# Minibinder against an FCP1 homology domain: reading the interface one mutation at a time

The target is the FCP1 homology domain-containing protein from Spirochaetia, and the chain shown may be only one domain of it. The binder is an 89-residue minibinder.

Target sequence: MKLVFDMDNTLSDDFGNKLRPGIKPLLERLKKEGHSLILWTNSGRARAIEILKRNELYEFFDTRIYREDYDPENKKLMKDISLIQADILIDDDPAEIAFNQKNKQKAILVKAYRGKEVETDEEETLKIYKAIQKVNKPFWLF

Starting binder sequence: SEKLKEEIKEKTIEEIVELFKELVKEAKGTGDYKKLFREFVKALREKFKDNEGIFSVIFLVAQYLSSSKKEHIYEQLKEVLKEFGDLAR

Predicted starting complex, target first:
């Protein structure tokens, strides 16, 4: 499947200084299982590249979409994942999730990661993986 | 078509988007934009080896359609994109 990940508060904290606990192992596992990973962020290109490279996340994504690519006039355009033939959006922004669900696209709302390690943060990456697996494994196969 | 593929070969993303806008205006009398979009997507796949170039054009085209209140054309673009599978192969 093609999996779209937000950056801020999904992969990292607000400033790109800390990664969500378990996020790199999750991304590694998804790639090993044959998924294509897409970054789609409202962050500017230069900021996003710096954060991705500083945290060694840049190479996980087959495609990277920055604000300048889809919203160059900064009009708060929504991430319509159907435009890139994506299967699932993973994002902390409830508005992006609701938009894609209303557009009949699969979307997984994640708890916003703020850089503090609370007991439930490790559970969040497991929830993400389980939700992806439910979409990926159809109940019937012939 | 070969003609469209050759025409965009040396164009920038911005120039390709402007060409698309012109082609949409020329197709206005037909009401069937899907044929235009299929030929356009085929030409983009030939020009760009990766998804980033193709998606940049698609996003700017989608923005144009949305901002111009051409929602029925935007929906036809999305229907055509579903037909193609992986764009960048």
């Amino acid at each position: 499947m093609k999996l779209v990940f937000d950056m801020d508060n999904t992969l990292s904290d607000d400033f790109g200084n800390k990664l969500r606990p378990g996020i790199k192992p999750l991304l590694e596992r998804l790639k090993k299982e044959g998924h294509s990973l897409i970054l789609w962020t409202n962050s500017g290109r230069a900021r996003a590249i710096e954060i991705l490279k500083r945290n060694e996340l840049y190479e996980f994504f087959d495609t990277r979409i920055y604000r300048e690519d889809y919203d160059p006039e900064n009009k708060k355009l929504m991430k319509d994942i159907s435009l890139i033939q994506a299967d699932i959006l993973i994002d902390d922004d409830p508005a992006e999730i609701a938009f894609n669900q209303k557009n009949k696209q699969k979307a997984i709302l994640v708890k916003a990661y703020r850089g503090k390690e609370v007991e439930t943060d490790e559970e969040e990456t497991l929830k993400i993986y389980k939700a992806i697996q439910k979409v990926n494994k159809p109940f019937w196969l012939f | 078509s070969e003609k469209l593929k050759e025409e965009i070969k040396e164009k920038t993303i911005e120039e390709i988007v402007e060409l698309f806008k012109e082609l949409v205006k020329e197709a206005k009398g037909t009401g069937d934009y899907k044929k235009l979009f299929r030929e356009f997507v085929k030409a983009l796949r030939e020009k760009f080896k990766d998804n980033e170039g193709i998606f940049s054009v698609i996003f700017l085209v989608a923005q144009y359609l949305s901002s111009s209140k051409k929602e029925h054309i935007y929906e036809q673009l999305k229907e055509v994109l579903k037909e193609f599978g992986d764009l960048a192969r």

The site on the target has a greasy middle and a charged rim. W40, I65, Y70, L77, L83 and I84 supply the hydrophobic surface, while R64, D69, E73, K75, D80 and K2 supply charge around it. The starting binder covers this with two helices and a tail. On helix 4, F55, I58, F59, L60, A62 and Q63 face the target. On helix 5, Y74, K78 and L81 do, and G85, D86 and L87 follow in the loop at the end of the chain.

Every structure here is modelled, and every helpful or harmful effect on binding is a computer's prediction, not a laboratory measurement. Each design below changes the parent sequence, meaning the best design up to that point.

## Helix 4 meets helix 5

The first design carries F55→L. In the parent sequence, the binder's F55 sits on helix 4 and rests against the target's T63 and I84. The mutation is predicted to be harmless, with no real gain, so F55 stays in the parent sequence. L55 still reaches I84 but no longer T63, and the backbone hydrogen bond from the binder's G85 to the target's Q85 disappears from the model. Leucine is smaller than phenylalanine but just as greasy, which probably explains why so little changes.

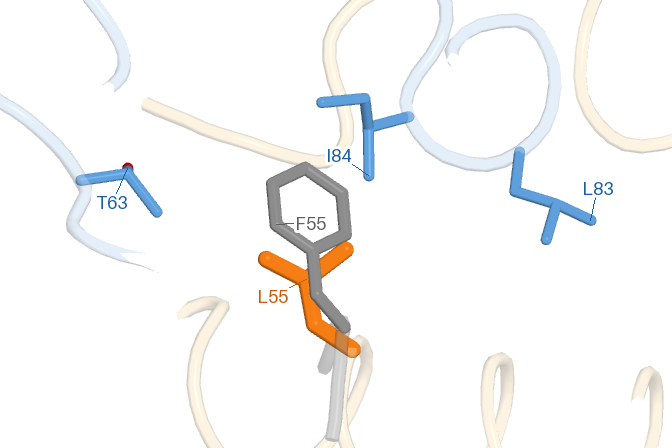
F55→L on the binder, with the old side chain in gray, the new one in orange and the target's T63, L83 and I84 in blue. Throughout, dashed lines are the polar contacts of just the one model drawn; the text counts only contacts that most of the models share.

The next design combines Y74→N + L81→I, both on helix 5. Y74 hydrogen-bonds to the target's D80 and lies against L83. L81 also lies against L83, and its backbone hydrogen-bonds to Q85. Together the two mutations are predicted to be harmful, and neither is kept. The model gives no trustworthy placement for N74 or I81, so their contacts can't be read. Asparagine is much smaller than tyrosine and has no aromatic ring to offer L83, which may be part of the problem, but the pair doesn't say which mutation matters more.

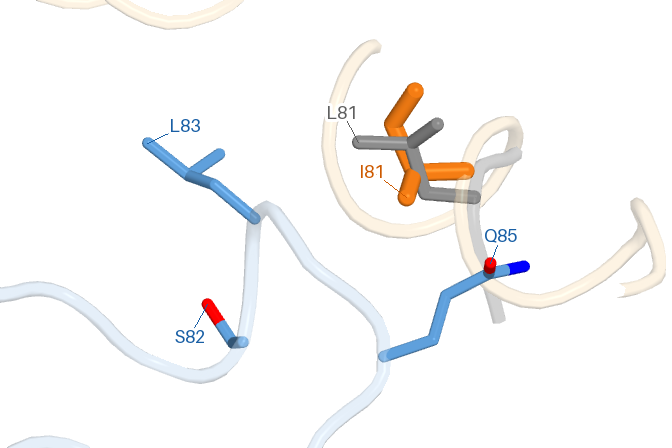
L81→I on the binder, beside the target's S82, L83 and Q85.

Now F59→L + R89→Q. F59 is the most buried-looking residue of helix 4, touching the target's W40, I65, Y70, L83 and I84. R89, the last residue of the chain, has no lasting contact with the target. This pair is predicted to be helpful, and both mutations enter the parent sequence. L59 keeps all five of F59's contacts, and Q89 is as free of the target as R89 was. Elsewhere on helix 4, E52 now packs against R64, S56 against D69, and L60 against Y70. A plausible reading is that the smaller leucine fills this greasy pocket with less crowding, though the two mutations were never separated.

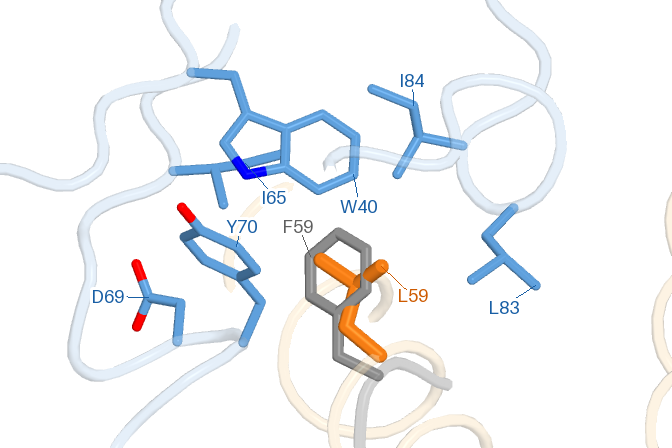
F59→L on the binder, among the target's W40, I65, D69, Y70, L83 and I84.

L81→Y returns to helix 5, this time alone. L81 still lies on the target's L83, with its backbone bonded to Q85. The mutation is predicted to be strongly harmful, and L81 remains. No reliable position emerges for Y81. Tyrosine is bulkier than leucine and carries a polar hydroxyl, so it may simply not fit where leucine does.

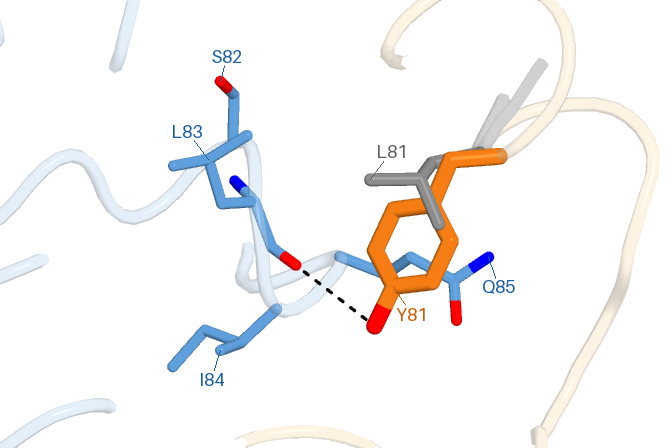
L81→Y on the binder, near the target's S82, L83, I84 and Q85.

## The tail and the outer side of helix 4

The following design has K42→E + L87→K. K42, on helix 3, makes no steady contact with the target. L87, in the final loop, packs against the target's Q85 and hydrogen-bonds to it through its backbone. The pair is predicted to be harmful and is dropped. E42 remains out of contact, and K87 loses hold of Q85 altogether. The contacts of E52 with R64, S56 with D69 and L60 with Y70 go too. Swapping a greasy side chain for a charged one at 87 could account for the loss there, but K42→E changes charge as well, and the two can't be told apart.

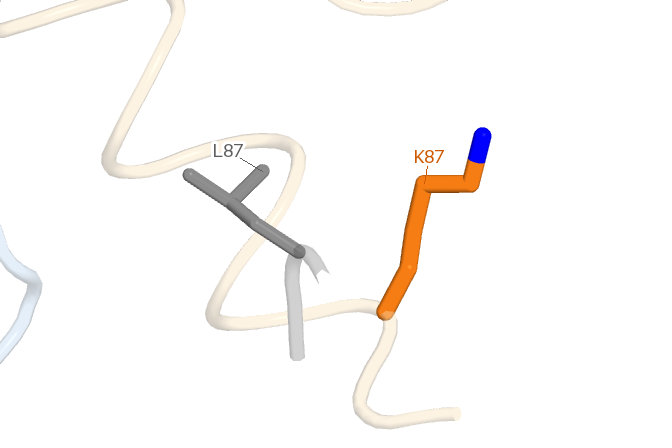
L87→K on the binder, with the old binder laid onto the new pose and no target residue close enough to be drawn.

L60→R + L81→V comes next. In the parent sequence, L60 packs against the target's D69, Y70 and P72, and L81 holds its usual place on L83 and Q85. The outcome is predicted to be strongly harmful, and the parent sequence is unchanged. Neither R60 nor V81 is placed with any confidence. An arginine near D69 might look attractive on charge alone, yet nothing here shows it paying off. Valine is smaller than leucine and would probably cover less of L83. Which mutation does the damage is unknown.

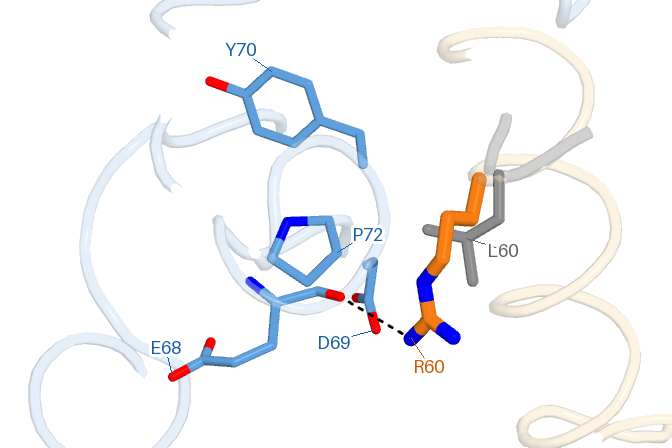
L60→R on the binder, near the target's E68, D69, Y70 and P72.

S66→R changes a helix 4 residue that has no steady contact with the target. It is predicted to be harmless, about level with the parent sequence, and it isn't carried forward. R66 brushes the target's F99 only lightly, while E52 loses R64 and S56 loses D69. The contacts give no clear reason why these changes leave the prediction level.

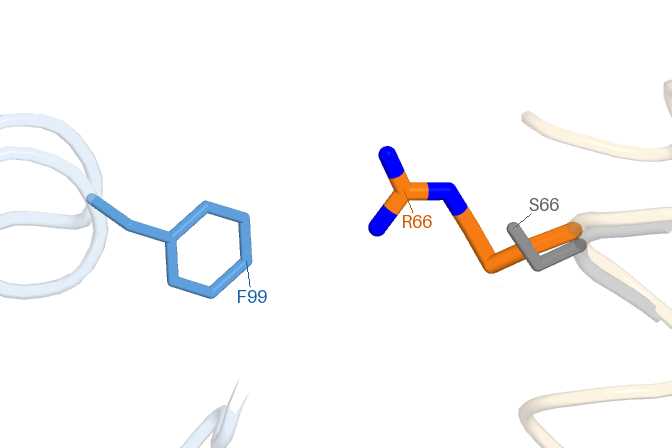
S66→R on the binder, with the target's F99.

L60→Q tests position 60 by itself. L60 is still packed against the target's D69, Y70 and P72. This mutation is predicted to be helpful, so Q60 joins the parent sequence. Q60 keeps D69 and P72 but gives up Y70. Nearby, S56 gains a hydrogen bond to D69, while L87 loses its backbone hydrogen bond to Q85. Glutamine is polar, which probably suits a spot beside the charged D69 better than leucine does.

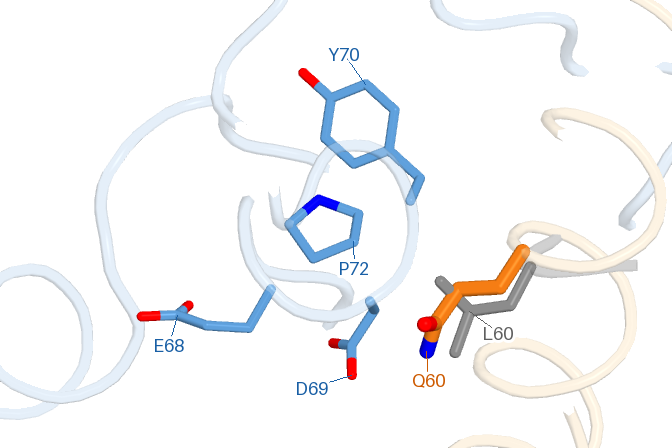
L60→Q on the binder, beside the target's E68, D69, Y70 and P72.

## The greasy centre and its polar edge

L59→Y puts an aromatic ring back at position 59, where L59 touches the target's W40, I65, Y70, L83 and I84. It is predicted to be strongly harmful, and L59 stays. The model can't place Y59 dependably. Tyrosine is larger than leucine and brings a hydroxyl into mostly hydrophobic surroundings, and either could be the cause.

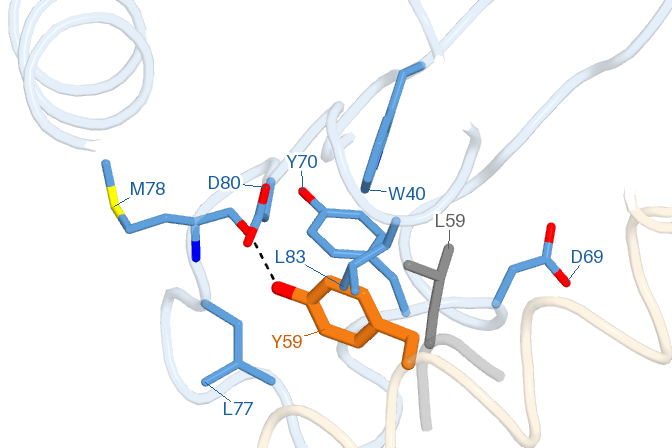
L59→Y on the binder, with the target's W40, D69, Y70, L77, M78, D80 and L83.

L81→K places a charge where L81 packs on the target's L83 and bonds to Q85 through its backbone. The prediction is again strongly harmful, and leucine is retained. K81 has no dependable position. A charged side chain is a poor partner for the hydrophobic L83, which is the likeliest explanation.

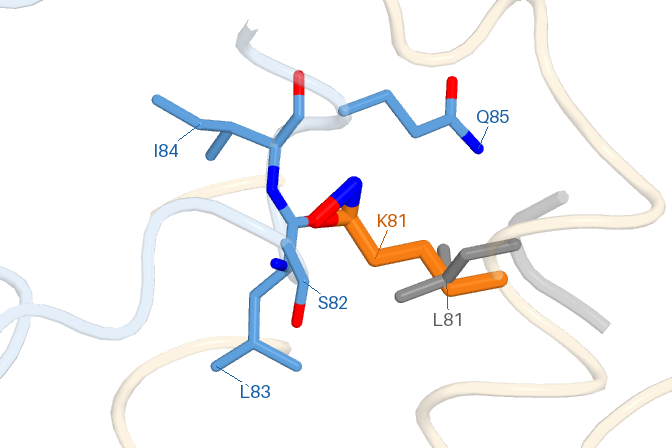
L81→K on the binder, near the target's S82, L83, I84 and Q85.

Y74→F removes only a hydroxyl. Y74 uses its side chain to hydrogen-bond with the target's D80 and to cover L83. Small as it is, this mutation is predicted to be strongly harmful, and Y74 is kept. F74 still lies on L83, but the bond to D80 is gone. L59 also loses I84, and G85 loses its backbone hydrogen bond to Q85. The missing hydroxyl is the natural suspect, since the ring and its contact with L83 remain.

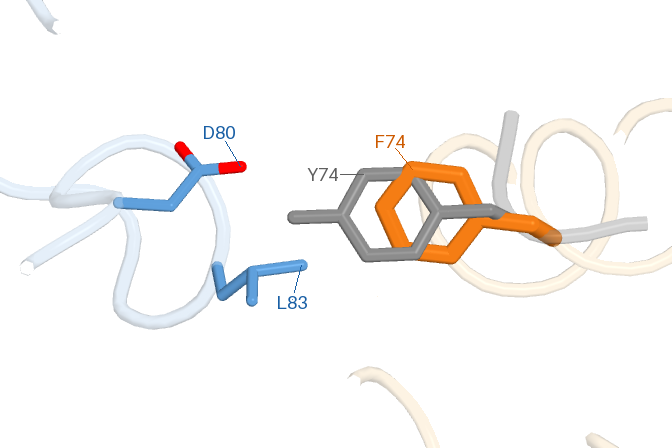
Y74→F on the binder, with the target's D80 and L83.

## Positions 60 and 63, and the start of helix 4

Q60→R + Q63→M alters two neighbours on helix 4. Q60 packs on the target's D69 and P72, and Q63 on L77. The pair is predicted to be strongly harmful and goes no further. R60 makes only faint contact with E68, D69 and P72, whereas M63 packs on both P72 and L77. Contact at 63 actually grows, so the contacts alone don't explain the size of the drop, and the pair leaves the blame unassigned.

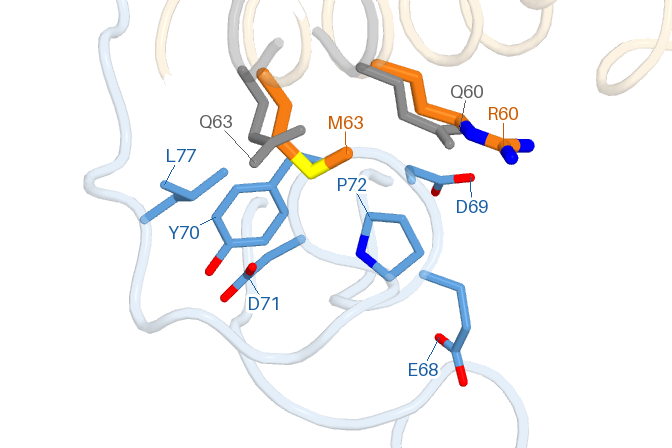
Q60→R + Q63→M on the binder, with the target's E68, D69, Y70, D71, P72 and L77.

Q60→N keeps the same chemical group on a shorter side chain, starting from Q60's packing on the target's D69 and P72. It is predicted to be strongly harmful, so Q60 stays. The side chain of N60 hydrogen-bonds to the backbone of D69, but the packing on D69 and P72 is lost. Being shorter, asparagine probably can't cover the same surface, and the new bond doesn't make up for it.

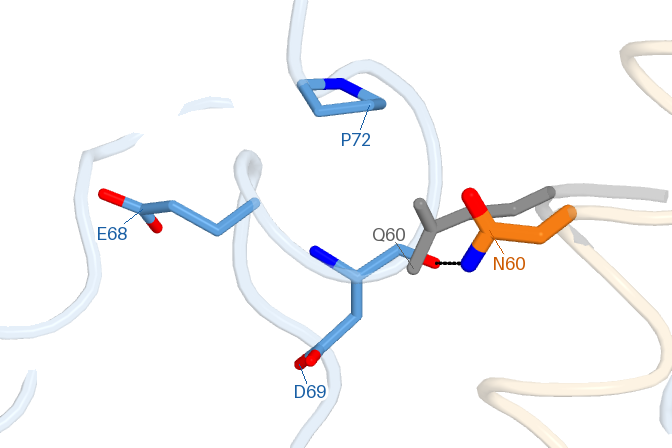
Q60→N on the binder, beside the target's E68, D69 and P72.

N51→D sits near the start of helix 4, where N51 makes only slight contact with the target's T63. The mutation is predicted to be strongly harmful and is discarded. Oddly, D51 gains contact: it hydrogen-bonds to T63 and packs against it. The contacts therefore don't explain the result. One tentative thought is that the added negative charge is unwelcome near the target's D62.

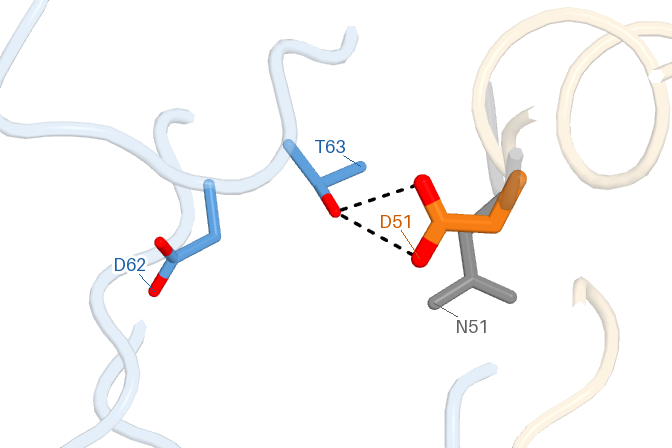
N51→D on the binder, with the target's D62 and T63.

Q63→A shortens the side chain that packs on the target's L77. It is predicted to be helpful, and A63 enters the parent sequence. A63 makes only light contact with Y70 and L77, so the gain doesn't come from more contact. Perhaps a small, nonpolar residue sits more comfortably beside these hydrophobic neighbours than a polar glutamine.

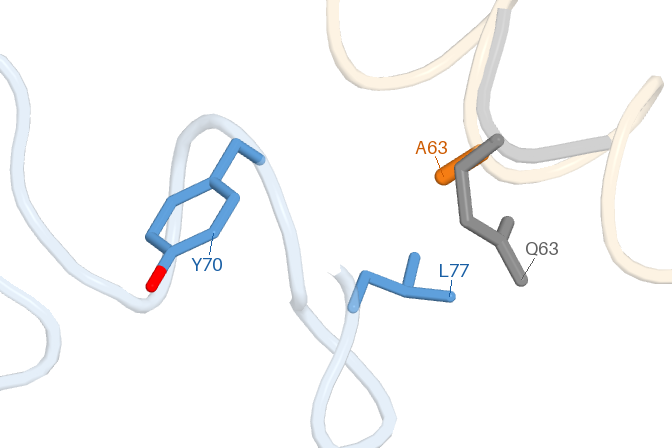
Q63→A on the binder, with the target's Y70 and L77.

## Charge and bulk around the rim

E52→K + A62→Y changes both the rim and the middle of helix 4. E52 forms a salt bridge with the target's R64, hydrogen-bonds to that residue's backbone, and packs on T63 and R64. A62 packs on L83. Together the mutations are predicted to be strongly harmful, and the parent sequence stands. K52 has no steady contact. Y62 packs on L77 and L83, and its side chain hydrogen-bonds to the backbone of M78. I58, A63 and S66 gain packing on L83, P72 and L77 respectively, while F55 loses T63 and S56 loses D69. Lysine and R64 are both positive, so the lost salt bridge is a reasonable suspect, but the effect of Y62 can't be separated from it.

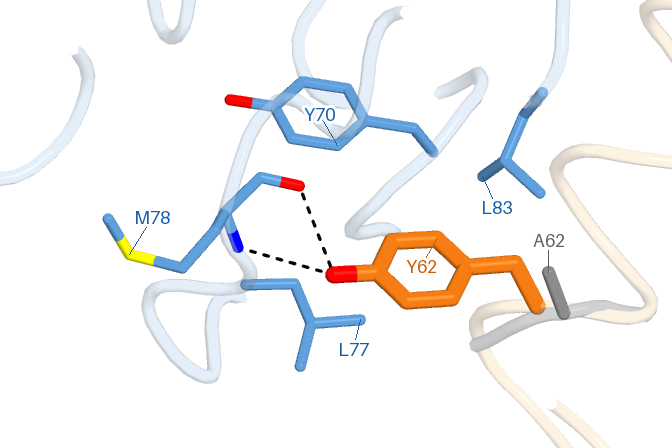
A62→Y on the binder, near the target's Y70, L77, M78 and L83.

I8→V + S67→M pairs a helix 1 residue that has no steady contact with the target and a helix 4 residue, S67, that just grazes K75. The pair is predicted to be helpful, and both mutations are carried forward. V8 stays out of contact, while M67 packs on E73, K75 and L77. The longer, greasier methionine probably contributes by covering L77, although I8→V hasn't been ruled out as a contributor.

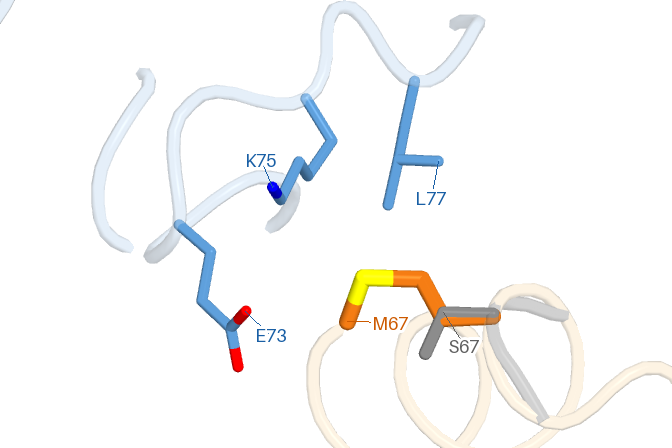
S67→M on the binder, with the target's E73, K75 and L77.

K78→E reverses a charge on helix 5. K78 forms a salt bridge with the target's D80, hydrogen-bonds to N103 and packs on L83. The mutation is predicted to be strongly harmful, and K78 remains. The binder now sits differently on the target, with E78 close to the like-charged E28. Glutamate can't pair with D80 as lysine does, and repulsion between the two negative charges may be what disturbs the original arrangement.

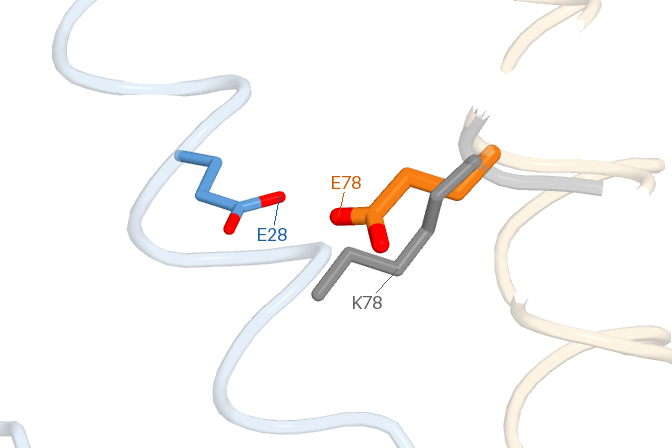
K78→E on the binder, with the old binder laid onto the new pose and the target's E28 drawn.

A63→R + L87→A touches helix 4 and the tail together. A63 lightly contacts the target's Y70 and L77, and L87 packs on Q85. The pair is predicted to be strongly harmful and isn't adopted. R63 forms a salt bridge with E73 and packs on P72 and L77, but A87 has no steady contact. L59 loses I84, M67 loses E73, and F84 loses its backbone hydrogen bond to Q85. The bulk of arginine may disturb its neighbours, and alanine is too small to replace leucine's packing, but the two effects can't be separated.

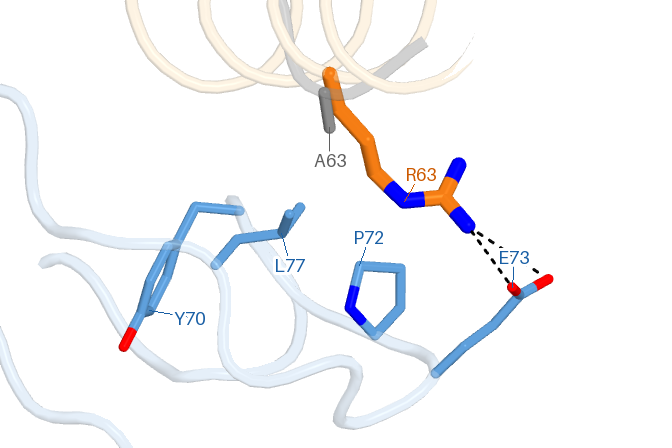
A63→R on the binder, with the target's Y70, P72, E73 and L77.

## The final sequence and what this target wants

The best design carries F59→L, R89→Q, L60→Q, Q63→A, I8→V and S67→M, and is predicted to bind far better than the starting one.

Final binder sequence: SEKLKEEVKEKTIEEIVELFKELVKEAKGTGDYKKLFREFVKALREKFKDNEGIFSVILQVAAYLSMSKKEHIYEQLKEVLKEFGDLAQ

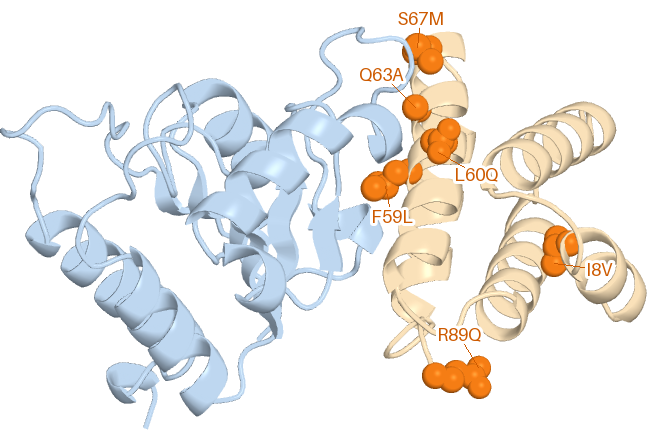
The whole final complex, with the target in pale blue, the binder in pale orange, and the side chains that differ from the start as orange spheres.

The predictions favor a compact, greasy centre. Position 59 wants leucine, which touches W40, I65, Y70, L83 and I84. Tyrosine there is strongly harmful by itself, and the gain over phenylalanine came alongside R89→Q. Position 81 also wants leucine, against L83. Tyrosine and lysine each fail there alone, while isoleucine and valine appear only in harmful pairs. Position 55 is more forgiving, accepting phenylalanine or leucine.

Around that centre, polar groups need to match their partners. Position 74 wants a tyrosine, whose hydroxyl reaches D80 while its ring covers L83. Position 78 wants a positive charge facing D80, and glutamate should be avoided. Glutamate at 52 pairs well with R64 in the model, though its replacement by lysine was only tried together with A62→Y.

Size matters as much as polarity along the outer side of helix 4. Position 60 favors glutamine over leucine and asparagine, and arginine appears only in harmful pairs. Position 63 favors alanine over glutamine, while the larger methionine and arginine also come only in harmful pairs. Methionine at 67 looks useful over E73, K75 and L77, with the caveat that it arrived with I8→V. At 51, asparagine is preferred to aspartate.

In the tail, leucine at 87 is the safer choice for packing on Q85, since lysine and alanine both lost that contact, again in pairs. D86, which forms a salt bridge with the target's K2, was never varied, so its importance remains open.

The broader lesson is that an added contact is not automatically a gain. D51, N60 and R63 all pick up new bonds in designs predicted to be strongly harmful, while A63 touches less and is predicted to help.